# Fitting a nanobody to a phage head-tail adaptor

The surface this nanobody covers on its target, a phage head-tail adaptor, takes in the N-terminus, several strands and the loops beside them. Nothing here comes from experiment: the structures and binding effects are all computational predictions.

The target sequence: MWNGSIQLGIQKEIQQNENGFEKKTYNFSEEIPAEIADTTRNDEMLGKQCGYQADISVAILSCNYHGESVFRDVATGDTYEVKRSYRTSKSMNVILTGERREHGKI

The starting nanobody: QVQLVETGGGLVQPGGSLRLSCTASGFTFSDYEMHWVRQAPGKGLEWLSSISWDGSSTSYADSVKGRFTISRDNAKNTLYLQMNSLQPDDTAVYFCARAQKLGGLNFLDYWGQGTQVTVSS

Numbering runs sequentially along each chain and follows no antibody scheme. Each variant is made from, and compared with, the best design so far, called the template.

## The N-terminus and the hydrophobic patch beside it

Does E33K impair binding to the target? Yes, predicted binding is badly impaired. The binder's E33, in CDR1, rests against target M1 and hydrogen-bonds to its backbone, whereas the lysine variant has no reliable pose. A positive charge may be unwelcome so near the target's amino terminus.

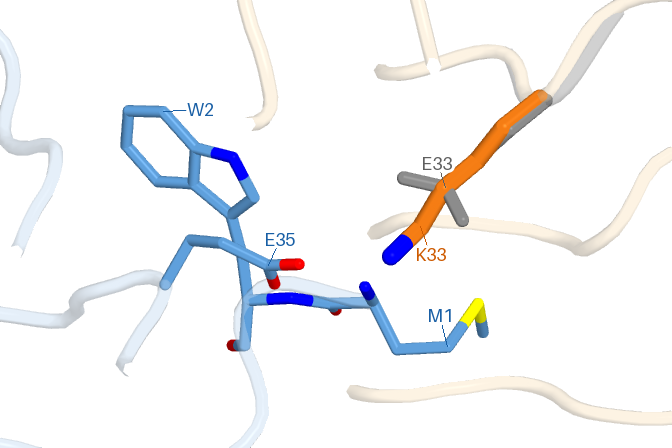
E33K on the template's pose, with the old side chain gray, the new one orange, and target M1, W2 and E35 blue. Here and below, any dashes link polar atoms that lie close in one sampled model; the text counts only contacts that most of the models share.

How does L108M affect recognition of the target? Predicted recognition improves. Leucine at this CDR3 position touches target M92, and its backbone hydrogen-bonds to M92 and N93. Methionine keeps all that and also reaches target W2 and L61, perhaps because its flexible chain fits the hydrophobic patch better. Although two hydrogen bonds to the target's first residues disappear elsewhere, this becomes the template.

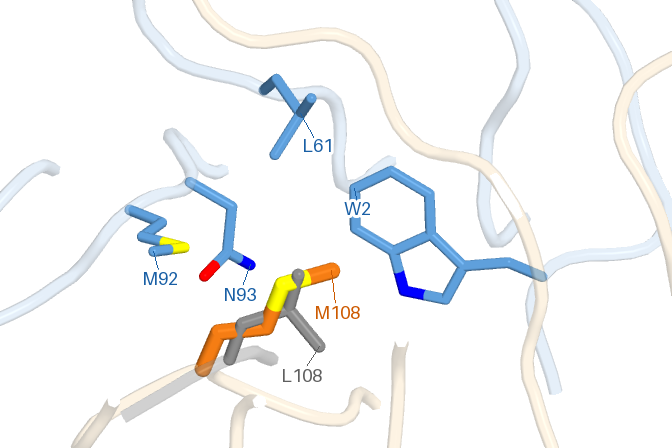
L108M among target W2, L61, M92 and N93.

## Where the three CDRs meet the target

How does S57R/N106I/F107I rate as a modification? Very harmful, the prediction says. In the template, N106 hydrogen-bonds to target E35 and N93, while F107 lies against target Y86 and I95. The variant shifts its pose, and none of the new residues holds a steady contact. Blame cannot be assigned to one change.

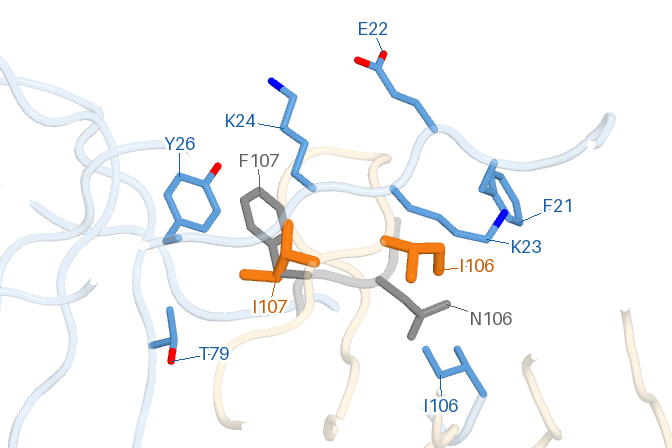
N106I/F107I, with the old binder laid onto the new pose, near target F21, E22, K23, K24 and Y26.

What happens to binding in the S59A variant? It is predicted to go down. Alanine in CDR2 still touches target M1 and N3, but lacks the hydroxyl that bonds to the backbone of W2. Contacts gained elsewhere apparently fail to compensate.

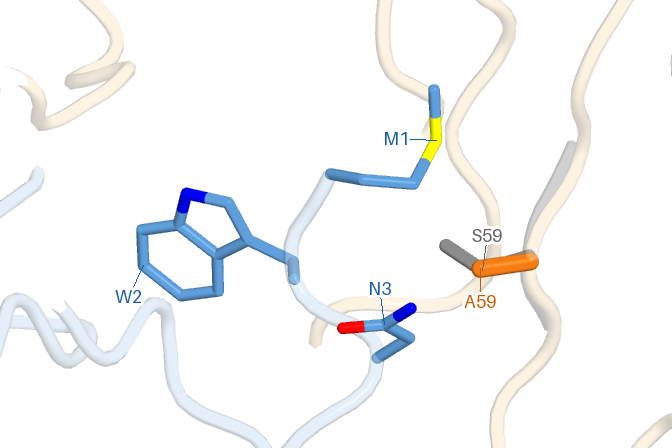
S59A beside target M1, W2 and N3.

Briefly: E33D/S50R/F107W and binding? Severely impaired in the model, with no trustworthy pose. The binder's E33 and S50 both lie against target M1, so shortening one and enlarging the other could spoil that fit. Tryptophan also adds bulk near target I95, and these effects cannot be separated.

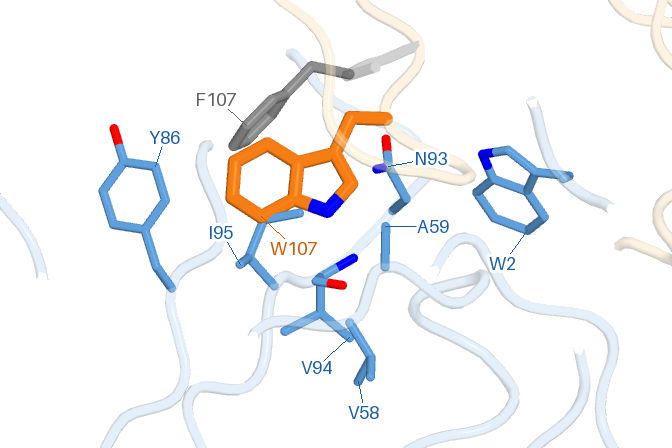
F107W on the template's pose, near target Y86, N93 and I95.

Does H35M/S52V/G104S strengthen or weaken the complex? It is predicted to weaken it greatly, leaving the pose uncertain. The binder's H35 sits against target W2, while its S52 and G104 only graze the surface. Losing the histidine ring is a plausible cause, though it is not isolated here.

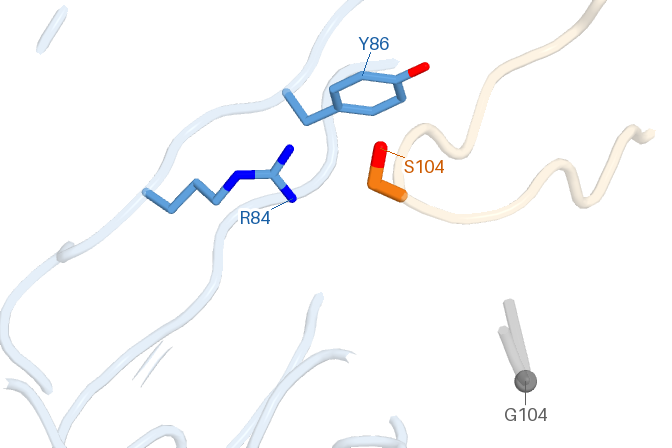
G104S on the template's pose, with target R84 and Y86.

Does E33S/S50V/L105Y impair binding? Yes, heavily, with no convincing complex predicted. Two changes alter the binder's fit around target M1. The third puts a large ring where leucine nestles against target E35, A37, S57, V58 and I95. Either site could be responsible.

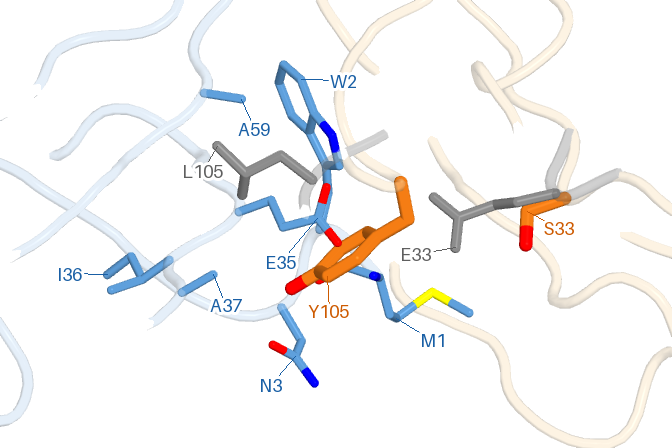
L105Y and E33S on the template's pose, with target M1, E35, A37 and A59.

What does S59K do to recognition? Predicted recognition suffers badly, and the binder has no dependable placement. Serine bonds to the backbone of target W2 at close range, and lysine is probably too long to take its place.

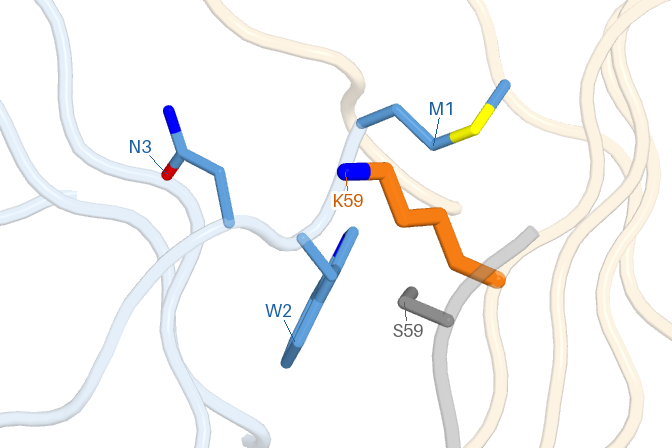
S59K with target M1, W2 and N3.

How should H35L be rated? Most likely very harmful, as no reliable pose is computed. This time the histidine against target W2 is replaced alone. Leucine is hydrophobic but neither flat nor polar, suggesting that the ring's shape or polarity matters.

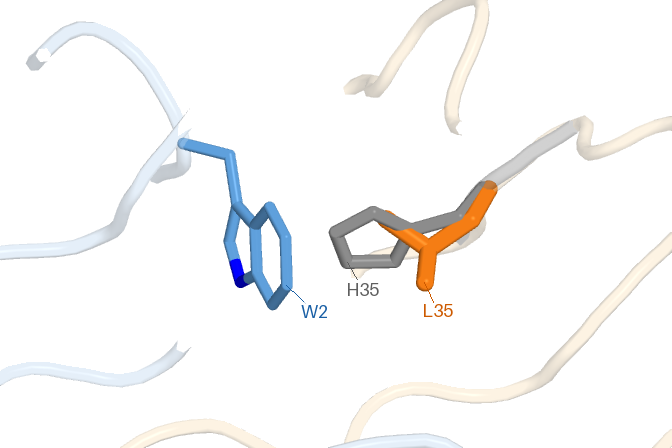
H35L on the template's pose, beside target W2.

What happens to binding with E33M/I51W/N106K? It is expected to fall steeply, and the pose is unresolved. The binder gives up side chains that hydrogen-bond to target M1 and E35, and gains bulk at position 51, which hardly meets the target. Offering lysine to the acidic E35 does not rescue the combination.

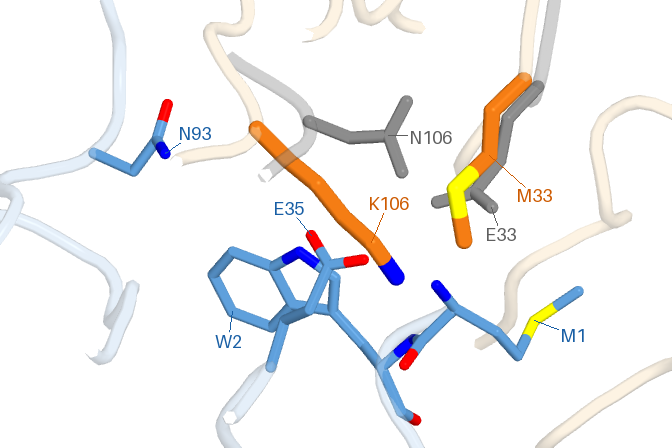
N106K and E33M on the template's pose, with target M1, W2, E35 and N93.

In short: N106L and binding? Sharply impaired, with no credible pose predicted. Leucine is about the size of asparagine but cannot make its side-chain hydrogen bond to target E35. This position seems to need a polar partner for that carboxylate.

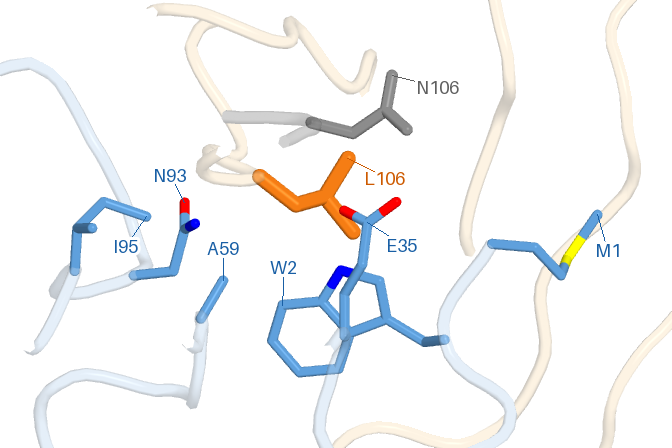
N106L on the template's pose, near target W2, E35 and N93.

Does H35W/S59Y/L105I strengthen or weaken the complex? The modelled complex is far weaker and has no clear arrangement. Large aromatics replace two binder residues that touch target W2, which may crowd it, while isoleucine moves the branch point of a side chain lying on the target's strands. Their separate costs are unknown.

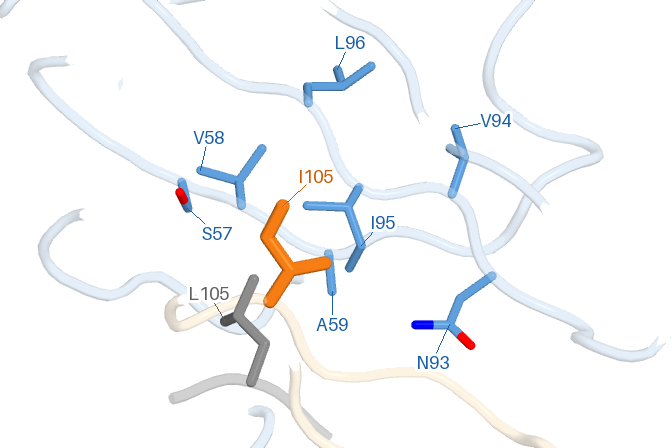
L105I on the template's pose, with target S57, V58, A59 and I95.

Does M108F impair binding? Yes, predicted binding drops drastically, and no firm pose emerges. Methionine fits among target W2, L61 and M92. Since leucine also supports a complex here, the rigid, wider phenyl ring is probably the wrong shape.

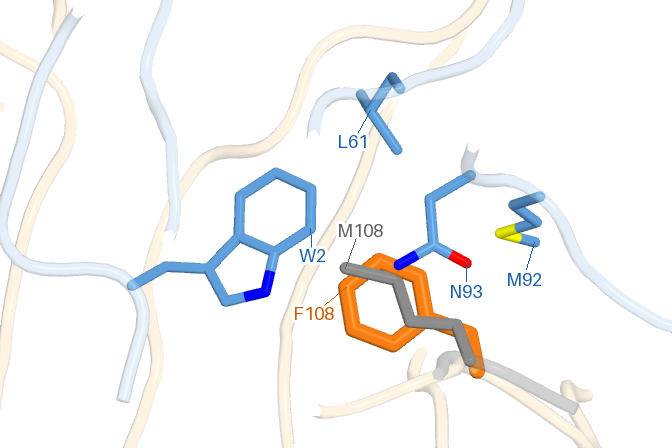
M108F among target W2, L61, M92 and N93.

How well does the binder recognise its target after S59V? Less well, by prediction. Like alanine, valine keeps contact with target M1 and N3 but loses the bond to the W2 backbone. Both results point to the value of serine's hydroxyl.

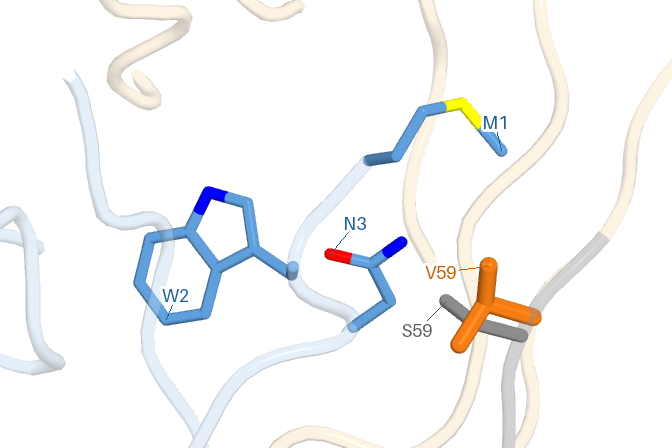
S59V beside target M1, W2 and N3.

## CDR3 along the target's strands

How does W53D/N106S/F107L rate? Beneficial, according to the model, and it becomes the template. Serine at 106 preserves hydrogen bonding to target E35, while its backbone trades a bond to N93 for one to W2. Leucine at 107 keeps target I95 and touches N93 in place of Y86. The binder's position 53 has no steady contact before or after. No single change can claim the gain.

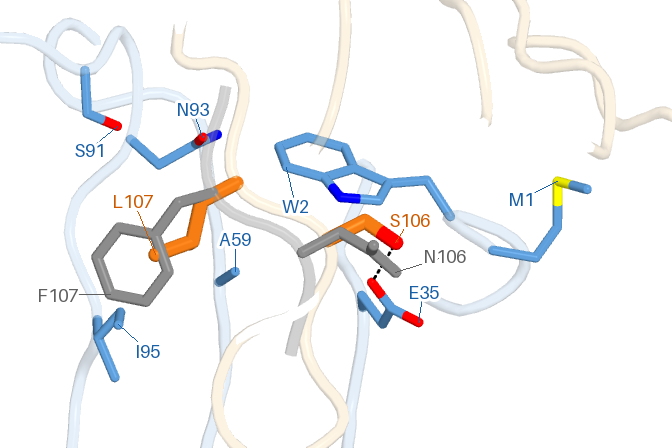
N106S/F107L with target W2, E35, N93 and I95.

What happens to binding in the G103L variant? It is expected to stay put, so the template keeps glycine. That glycine skims target A37, D38 and T40, and leucine merely brushes D43 and R84. Nearby binder residues gain some packing, but S106 loses its bond to target W2.

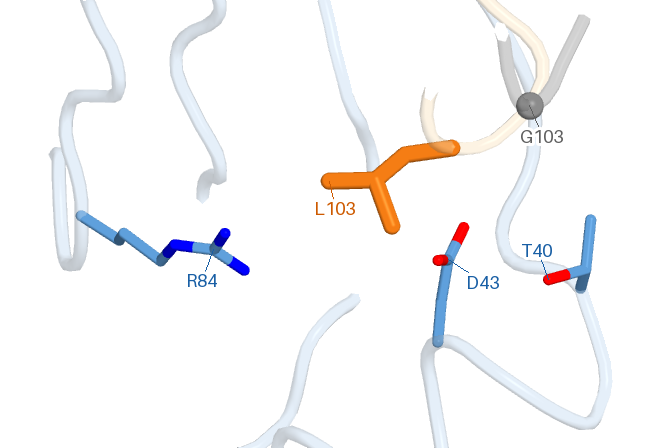
G103L near target T40, D43 and R84.

Briefly: L107I and binding? The prediction improves, and isoleucine joins the template. Both isomers touch target N93 and I95, so the local contacts do not explain the gain. Different branching may seat the binder better, and its S50 does regain a hydrogen bond to the backbone of target M1.

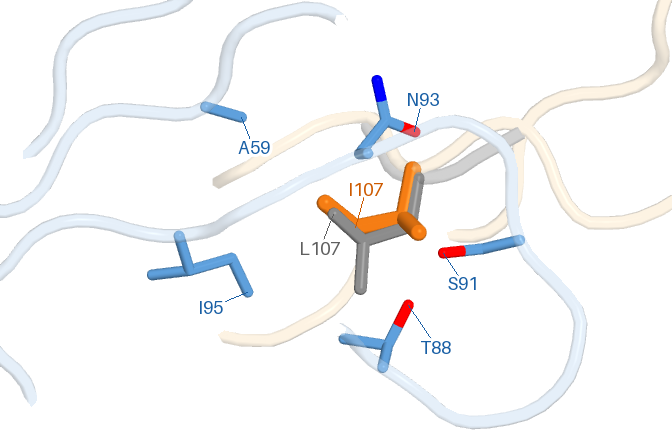
L107I with target A59, T88, S91, N93 and I95.

## The CDR2 rim beside target M1

Does S57R in the binder strengthen or weaken the complex? Neither, in the model, and it is not kept. Arginine rests against target M1, which serine scarcely reaches. With both R57 and I107 tolerated here, N106I looks the likeliest culprit in S57R/N106I/F107I, although the template has since changed.

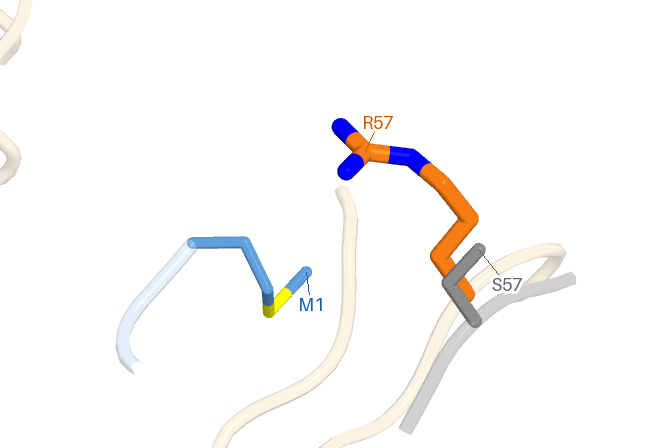
S57R beside target M1.

Does S52L impair binding? No, predicted binding is left intact, and the template stays as it is. Leucine makes fuller contact with target M1, but the binder's S50 loses its hydrogen bond to that residue. The two effects may cancel.

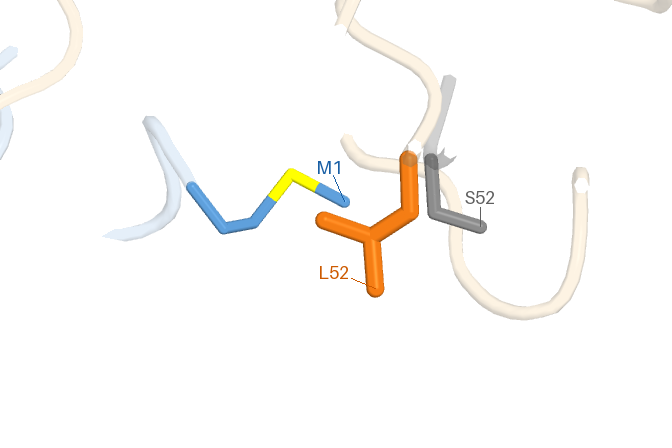
S52L beside target M1.

## The whole interface

The best design carries W53D/N106S/F107I/L108M. It has a confidently modelled interface and is predicted to bind far better than the start.

Its sequence: QVQLVETGGGLVQPGGSLRLSCTASGFTFSDYEMHWVRQAPGKGLEWLSSISDDGSSTSYADSVKGRFTISRDNAKNTLYLQMNSLQPDDTAVYFCARAQKLGGLSIMDYWGQGTQVTVSS

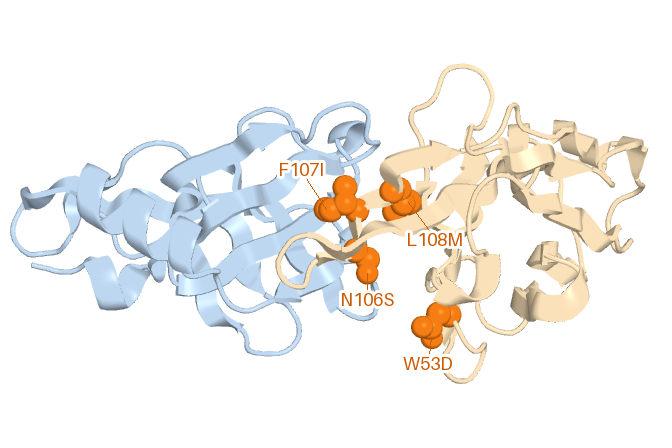
The final complex, with the target pale blue, the binder pale orange and side chains that differ from the start as orange spheres.

The predictions favor a close fit around the target's N-terminus: binder E33 and S50 against target M1, histidine at 35 against W2, and serine at 59 bonding to the W2 backbone. The framework contributes too, although no variant tests it. Its W47 covers target W2, P33 and L61, while its V37, L45 and W111 surround target M92.

In CDR3, they favor a small hydrogen-bonding residue at 106 facing target E35, which also forms a salt bridge with binder K101. Aliphatic side chains flank it: leucine at 105, only ever changed in combination, and isoleucine at 107, both touching target I95. At 108, flexible methionine best suits the patch of target W2, L61 and M92.

The predictions argue against lysine at binder position 33, leucine at 35 or 106, phenylalanine at 108, and every tested replacement for serine at 59. Larger side chains at 52, 57 and 103 can be tolerated, but those tried alone bring no predicted gain.